Scientist: What are the two sequences?

Colleague: The target is a bacterial nuclear transport factor 2 family protein, or possibly one domain of it: MESHIKDLEEVRSLIQLYIDGANGDVGKLKQAFHPDARMMGHIGPMETYIPITDFFAMIEKQPGMAGPNYQTYVRSIDLAGDAGVAVLVETDYMGCDFVDYFSVAKVGGRWQITNKTYAHTGGQPPGA

The starting binder is a nanobody: EVQLLESGGGLVQPGGSLRLSCAASGFPIDFSMMSWVRQAPGKGPEWVSGIWGRRNKTYYADSVKGRFTISRDNSKNTLYLQMNSLRAEDTAVYYCARTFWNGFRAIVIYRGQGTLVTVSS

The two are predicted to dock like this:
Amino acid sequence: MESHIKDLEEVRSLIQLYIDGANGDVGKLKQAFHPDARMMGHIGPMETYIPITDFFAMIEKQPGMAGPNYQTYVRSIDLAGDAGVAVLVETDYMGCDFVDYFSVAKVGGRWQITNKTYAHTGGQPPGA
Amino acid sequence: EVQLLESGGGLVQPGGSLRLSCAASGFPIDFSMMSWVRQAPGKGPEWVSGIWGRRNKTYYADSVKGRFTISRDNSKNTLYLQMNSLRAEDTAVYYCARTFWNGFRAIVIYRGQGTLVTVSS
């Protein structure tokens, strides 16, 4: 129970690193993600499948993507042993709403996000 | 070390054709979203075409749709742009790029040195 609660707290902290980092702090993104992670999903009809480091580079070039109504909600964290899934709801990021499905694992004694799968659930990017 | 080396540019008459090549090293070209981006004299960068990951899904700017074809050969780690029915307004330096697609434009993460295409009579 206590070690499971500690794991849940660590994974919640990873999600907070993502939230803060995705708005312009690549250092926090690098803390949250395994360096070999990828992301996959859609923005409108356009699918993406990229290494997470391409996302970091985008954030570095275009920080401040969280809009004036940006909100987040951690829907769930489900862990078993050294692996799990976390689900984050985001609104008003790049003018869009997303649900992010993070796979997480304890690698080298440290929890890390190993992949991000996301759904574009509302809104449209600028110029769409 | 990541490198993108473009070639195949040159002088061509309106209505002509050119094939651009981009030799990539340091990463597999199906690893990222790859694009061609061009910059005409005195203008900002313009995304031309992209090819996504392992599915080979291709996309084109309206200004080139039907005239240009993006492709790649993963065994040679090479990206191509076949340019047909060239017009004077296609004159630009063409860059091979790793890009992030934000829903309506490609953000350039890394690009090569470029190759000049001049369409002139």
């Amino acid at each position: 129970m206590e070690s499971h609660i500690k794991d849940l707290e660590e994974v919640r902290s990873l999600i907070q690193l993502y939230i803060d980092g995705a708005n312009g702090d690549v250092g926090k993104l690098k803390q949250a993600f395994h360096p070999d992670a990828r992301m996959m999903g859609h923005i409108g009809p356009m699918e993406t499948y990229i290494p997470i480091t391409d996302f970091f580079a985008m954030i570095e070039k275009q920080p401040g993507m969280a809009g004036p109504n940006y909100q987040t909600y951690v829907r769930s964290i489900d862990l078993a042993g050294d692996a799990g899934v976390a689900v984050l709801v985001e609104t008003d990021y790049m003018g869009c709403d997303f649900v992010d499905y993070f796979s997480v694992a304890k690698v080298g004694g440290r929890w890390q996000i190993t992949n991000k799968t996301y759904a574009h659930t509302g809104g449209q990017p600028p110029g769409a | 070390e990541v490198q993108l080396l473009e070639s195949g540019g040159g002088l061509v008459q309106p209505g002509g054709s050119l094939r651009l090549s981009c030799a990539a090293s340091g990463f597999p070209i199906d690893f990222s979203m790859m694009s061609w981006v061009r910059q005409a004299p005195g203008k900002g960068p313009e995304w031309v075409s992209g090819i996504w990951g392992r599915r080979n899904k291709t996309y084109y700017a309206d200004s080139v749709k039907g005239r240009f074809t993006i492709s790649r050969d993963n065994s040679k780690n090479t990206l191509y742009l076949q340019m047909n029915s060239l017009r004077a307004e296609d004159t630009a330096v063409y860059y091979c790029a790793r890009t992030f697609w934000n829903g309506f434009r490609a953000i350039v993460i890394y690009r090569g040195q470029g190759t000049l295409v001049t369409v002139s009579s």

Residues are numbered sequentially along each chain, not by an antibody scheme. All structures and binding outcomes here are predictions, with no experiment behind them.

Scientist: What does the site look like?

Colleague: The target offers a helical stretch that includes Asp54, Phe55, Ala57 and Met58, beside strands carrying Arg38, Met39, Met46, Glu47, Tyr49 and Ile50. Loops add Gln62, Met94 and the tail from Pro125 to Ala128.

Scientist: What does R98L in the binder's CDR3 do?

Colleague: It is predicted to impair binding. Arg98 forms a salt bridge with Asp54 on the target's helix. The leucine variant cannot be placed reliably, but a neutral side chain cannot pair charges with aspartate, which probably explains the loss. The starting design remains the current lead.

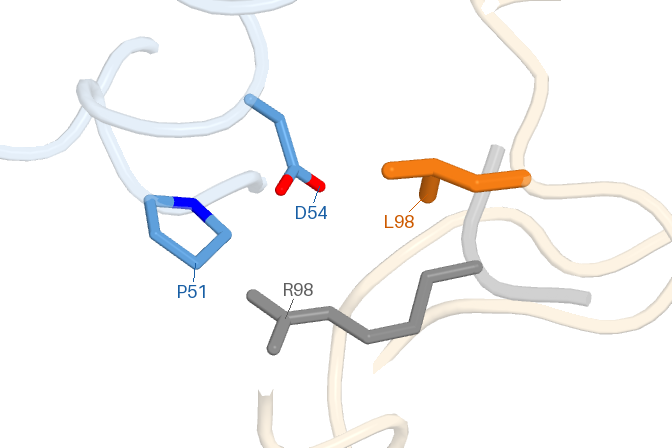
R98L near target Pro51 and Asp54, with the old side chain in gray, the new one in orange and target residues in blue. Dashes in these pictures mark polar contacts in a single prediction; some don't hold up in repeat predictions, and the text doesn't count them.

Scientist: And F100E, in the same loop?

Colleague: Computed binding goes down sharply. Phe100 rests against a hydrophobic patch made of the target's Met39, Ile50, Phe55 and Met58. No dependable structure emerges with glutamate, though burying a charge among these nonpolar groups is likely to be costly.

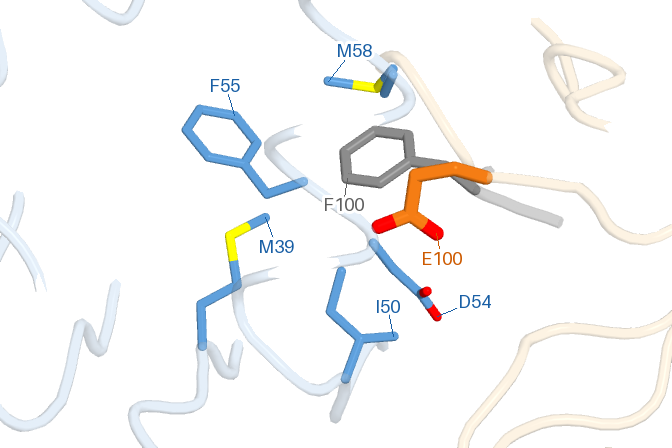
F100E with target Met39, Ile50, Asp54, Phe55 and Met58.

Scientist: How does W101M fare next door?

Colleague: Predicted affinity is lower, so tryptophan stays. Trp101 lies against target Met46, and the variant's binding geometry is uncertain. Both side chains are hydrophobic, and that contact alone does not explain why methionine does worse.

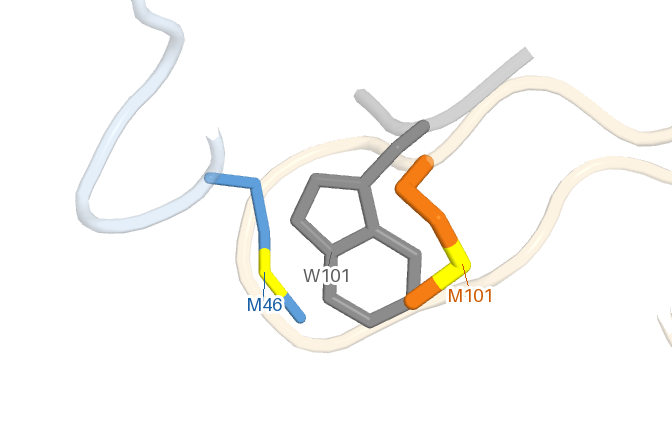
W101M beside target Met46.

Scientist: What about G103Y, further along CDR3?

Colleague: This substitution is predicted to impair binding. Gly103 only grazes the target's Ile43 and Pro125, and the tyrosine variant has no trustworthy placement. There may be too little room for a ring, or the loop may need a backbone shape that glycine adopts easily.

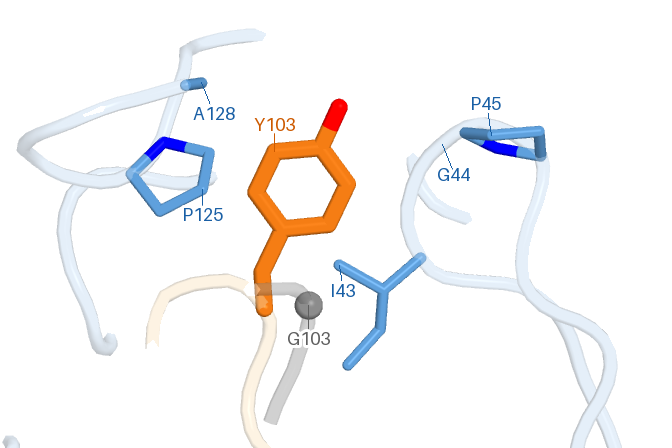
G103Y with target Ile43, Gly44, Pro45, Pro125 and Ala128.

Scientist: What happens with F104M?

Colleague: Computed binding is about the same. In CDR3, Phe104 leans on Pro126 and Gly127 of the target's tail, while methionine keeps only the proline contact. A flexible nonpolar chain seems an adequate stand-in for the ring, but the current lead keeps phenylalanine.

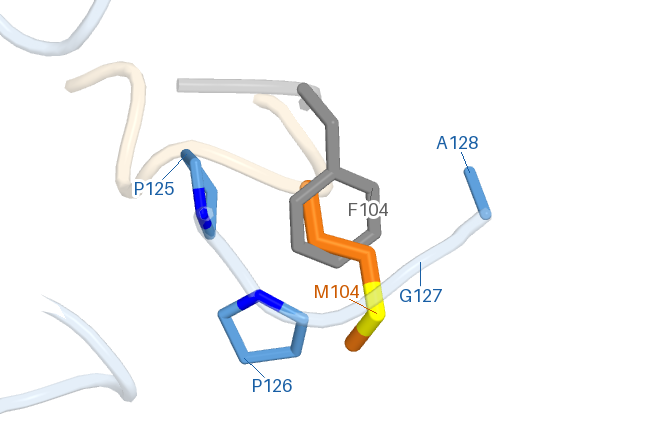
F104M with target Pro125, Pro126, Gly127 and Ala128.

Scientist: And R54Q, over in CDR2?

Colleague: Predicted affinity hardly moves. The binder's Arg54 lies against target Tyr49, whereas glutamine makes no lasting contact with the target. That suggests this packing contributes little. The substitution is not carried forward.

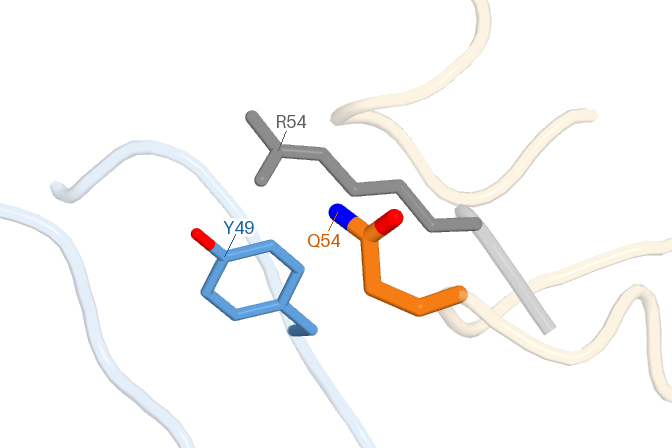
R54Q beside target Tyr49.

Scientist: What does I109R do, late in CDR3?

Colleague: It is predicted to impair binding severely. Ile109 sits against Asp54 and Ala57 on the target's helix. Arginine could in principle pair with the aspartate, but the variant gives no reliable complex. A long, charged chain probably suits this spot poorly compared with a compact, nonpolar one.

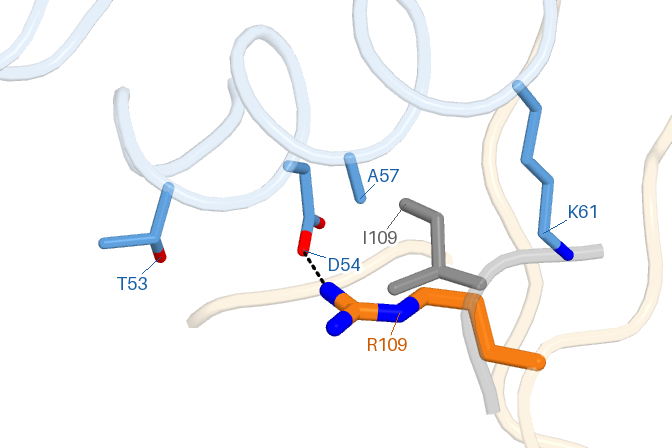
I109R with target Thr53, Asp54, Ala57 and Lys61.

Scientist: How about N102M, in the middle of that loop?

Colleague: Computed binding goes down. Asn102 makes only glancing contact with the target's Ile43, Gln62, Met94 and Pro125. Those mostly nonpolar neighbours might seem to suit methionine, but its position is unresolved and the cause of the drop is unclear.

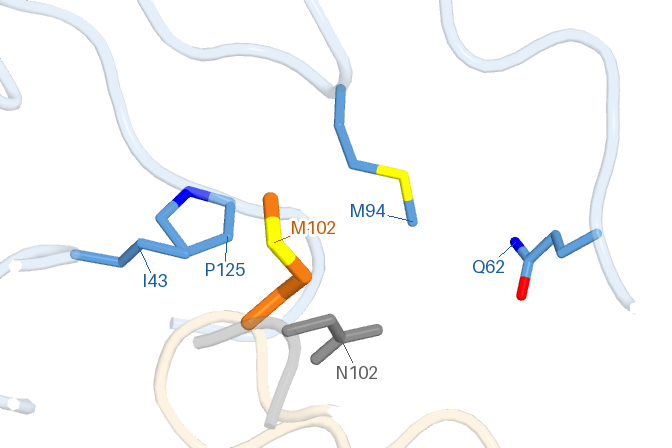
N102M with target Ile43, Gln62, Met94 and Pro125.

Scientist: What comes of V108I?

Colleague: Predicted affinity is essentially unchanged. Valine and isoleucine at this CDR3 position both just brush target Lys61, so the extra carbon apparently finds nothing more to cover. Valine stays.

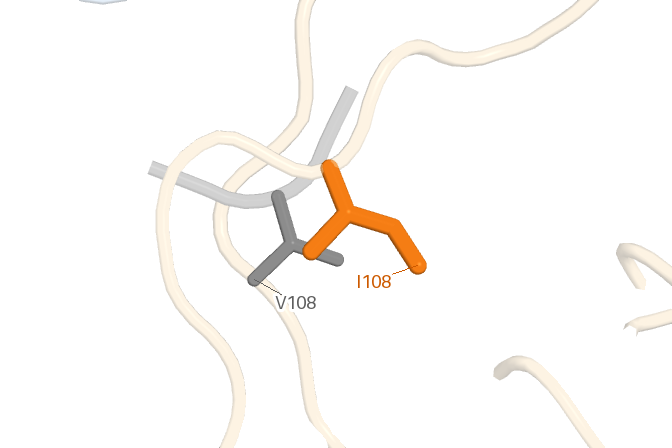
V108I, with no target residue close enough to be drawn.

Scientist: And I109T?

Colleague: Predicted affinity is lower. Threonine branches like isoleucine but is smaller and carries a hydroxyl. It may lose some of the packing Ile109 makes against target Asp54 and Ala57, though the variant's structure is too uncertain to show this.

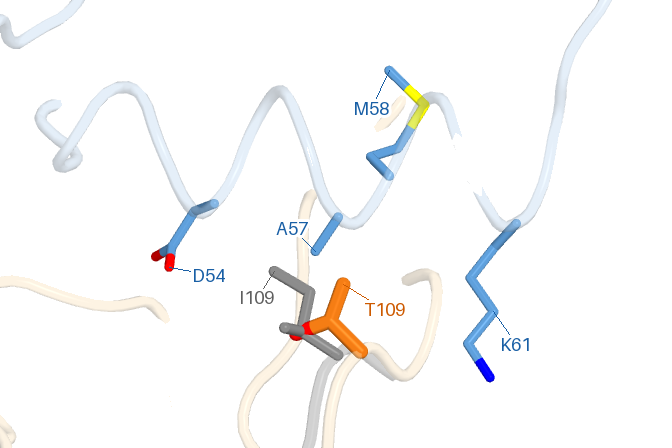
I109T with target Asp54, Ala57, Met58 and Lys61.

Scientist: What does G103I do?

Colleague: Computed binding goes down steeply. Glycine sits lightly against target Ile43 and Pro125, and where isoleucine would lie is unclear. Like tyrosine, it adds bulk, and its branch next to the backbone may further restrict the loop's shape. The current lead is still the starting design.

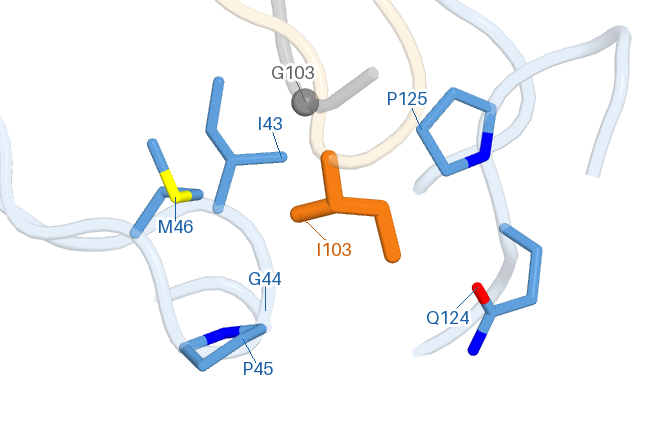
G103I with target Ile43, Gly44, Pro45, Met46, Gln124 and Pro125.

Scientist: What about I109L?

Colleague: It is predicted to improve binding, and this variant becomes the current lead. Leucine keeps the contacts with target Asp54 and Ala57 and also reaches Met58. It has the same size as isoleucine but branches further from the backbone, which plausibly fits its nonpolar tip more closely to the helix.

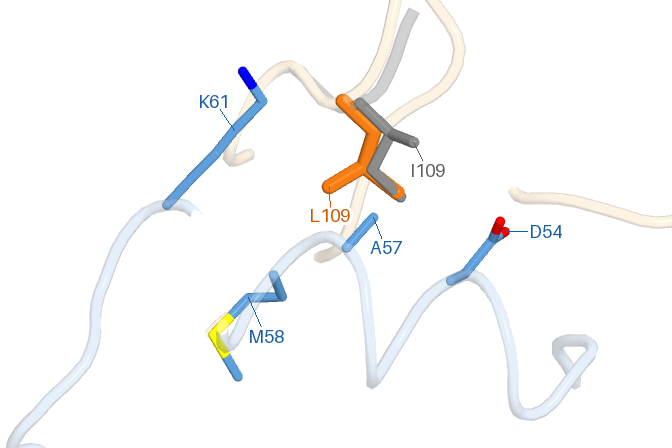
I109L with target Asp54, Ala57, Met58 and Lys61.

Scientist: How does N102F fare on that design?

Colleague: Computed binding stays about level, so asparagine is kept. Where Asn102 only skims the surface, phenylalanine settles against the target's Ile43, Met94, Phe98 and Pro125. Elsewhere, binder Trp52 gains contacts with target Thr48 and Tyr49 but loses its hydrogen bond to the Glu47 backbone, and binder Phe104 parts from target Gly127. These gains and losses may cancel.

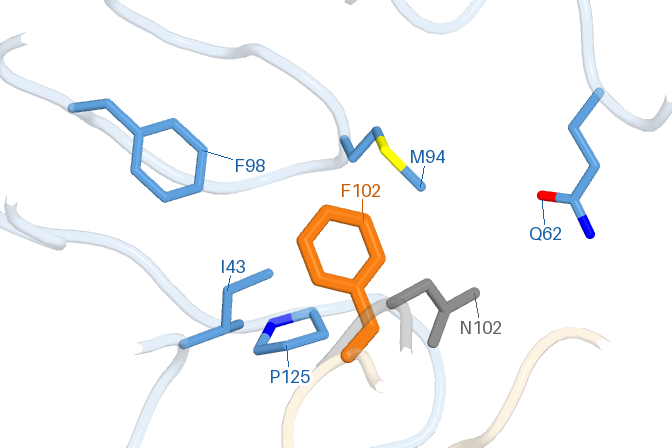
N102F with target Ile43, Gln62, Met94, Phe98 and Pro125.

Scientist: And S32A, in CDR1?

Colleague: Predicted affinity is much the same. Ser32 hydrogen-bonds to target Asp54, which alanine, lacking the hydroxyl, scarcely reaches. Meanwhile binder Asn102 gains packing against target Met94. Either the hydrogen bond is worth little or the new contact may offset it. Serine remains.

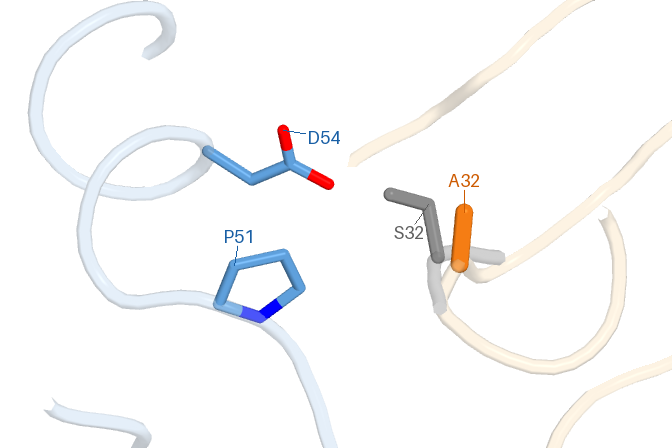
S32A with target Pro51 and Asp54.

Scientist: What happens with W52S, in CDR2?

Colleague: Computed binding goes up, and the substitution joins I109L in the current lead. Trp52 rests on target Met46 and hydrogen-bonds to the backbone of Glu47. Serine keeps that bond and gives up the packing, while binder Met33 now meets Met46. Removing the large ring may let neighbouring side chains fit better against this strand.

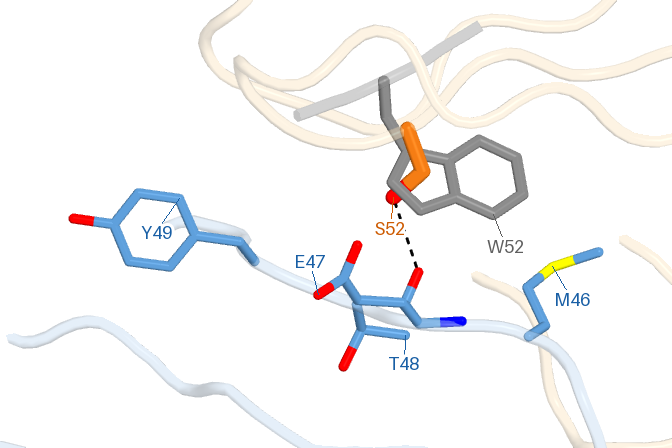
W52S with target Met46, Glu47, Thr48 and Tyr49.

Scientist: How about L109K?

Colleague: Predicted affinity is far lower. Lysine still lies against target Asp54 and Ala57, and even forms a salt bridge with the aspartate, but leucine's contact with Met58 is gone. The ion pair probably cannot repay the lost packing and the cost of partly burying a charge, especially as binder Arg98 already pairs with Asp54. This agrees with the arginine result.

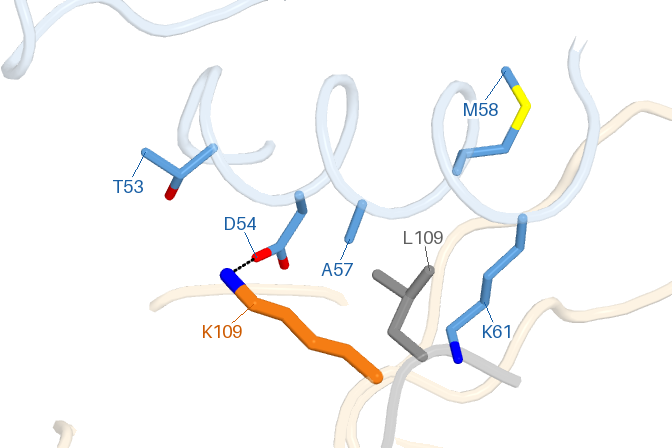
L109K with target Thr53, Asp54, Ala57, Met58 and Lys61.

Scientist: What comes of G53W, in CDR2?

Colleague: It is predicted to impair binding, so glycine stays. Tryptophan turns a faint contact with target Tyr49 into real packing, but the adjacent binder Ser52 loses its hydrogen bond to the target's Glu47 backbone. The bulky ring may push the loop out of position, outweighing the added contact.

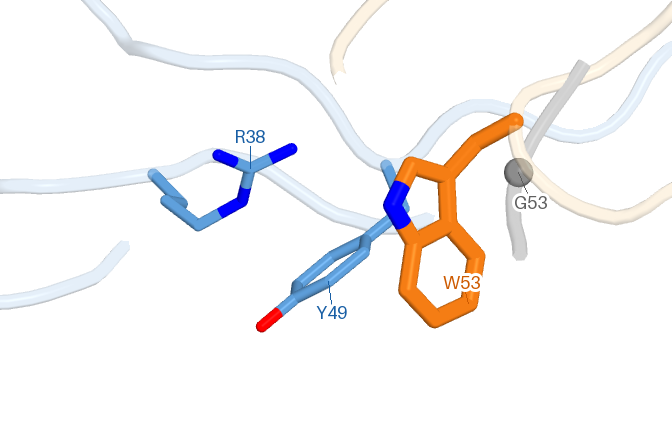
G53W with target Arg38 and Tyr49.

Scientist: And W101M, on the current lead?

Colleague: Computed binding goes up greatly, and the substitution is kept. Methionine touches target Met46 just as tryptophan does, but its CDR3 neighbours gain target contacts: Phe100 with Met94, Asn102 with Pro126 and Phe104 with Pro45. The binder loses Met33's packing against Met46 and two hydrogen bonds, from Ser52 to the Glu47 backbone and from Asn102 to Gln62. A slimmer, flexible side chain may let CDR3 settle more closely. The same substitution lowers predicted affinity in the starting design, so its benefit appears to depend on I109L, W52S or both.

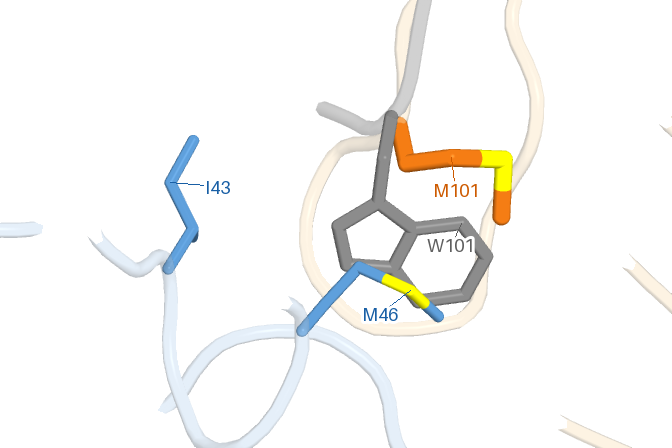
W101M with target Ile43 and Met46.

Scientist: Which design is best overall?

Colleague: The one carrying W52S, W101M and I109L, with a confidently modelled interface and far higher predicted affinity than the start: EVQLLESGGGLVQPGGSLRLSCAASGFPIDFSMMSWVRQAPGKGPEWVSGISGRRNKTYYADSVKGRFTISRDNSKNTLYLQMNSLRAEDTAVYYCARTFMNGFRAIVLYRGQGTLVTVSS

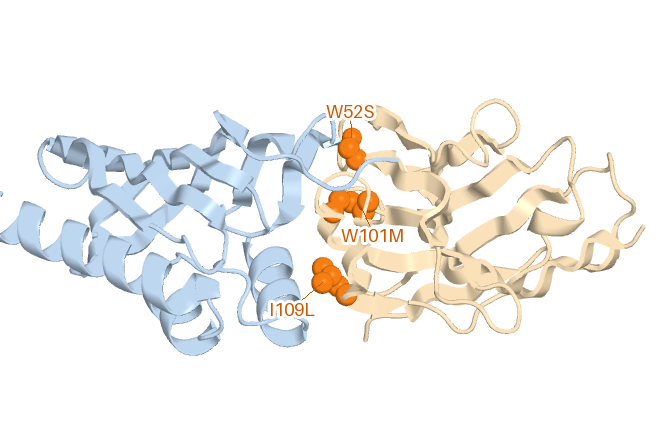
The whole final complex, with the target in pale blue, the binder in pale orange and the side chains of W52S, W101M and I109L as orange spheres.

Scientist: So what does this target want from a binder?

Colleague: The predictions favor a largely hydrophobic CDR3 with a well-placed charge. Phe100 covers the target's Met39, Ile50, Phe55, Met58 and Met94, Leu109 fits against the helix, and Arg98 pairs with Asp54. Near target Met46, they favor a small serine at binder position 52 and, once Ser52 and Leu109 are present, a flexible methionine at 101. Binder positions 32, 54, 104 and 108 each tolerate the one substitution tried.

They argue against burying a charge at 100, removing the charge at 98, placing charged or polar side chains at 109, and replacing the glycines at 53 or 103 with bulky residues. An added contact or salt bridge is no guarantee of higher predicted affinity, so each side chain is best judged together with its neighbours.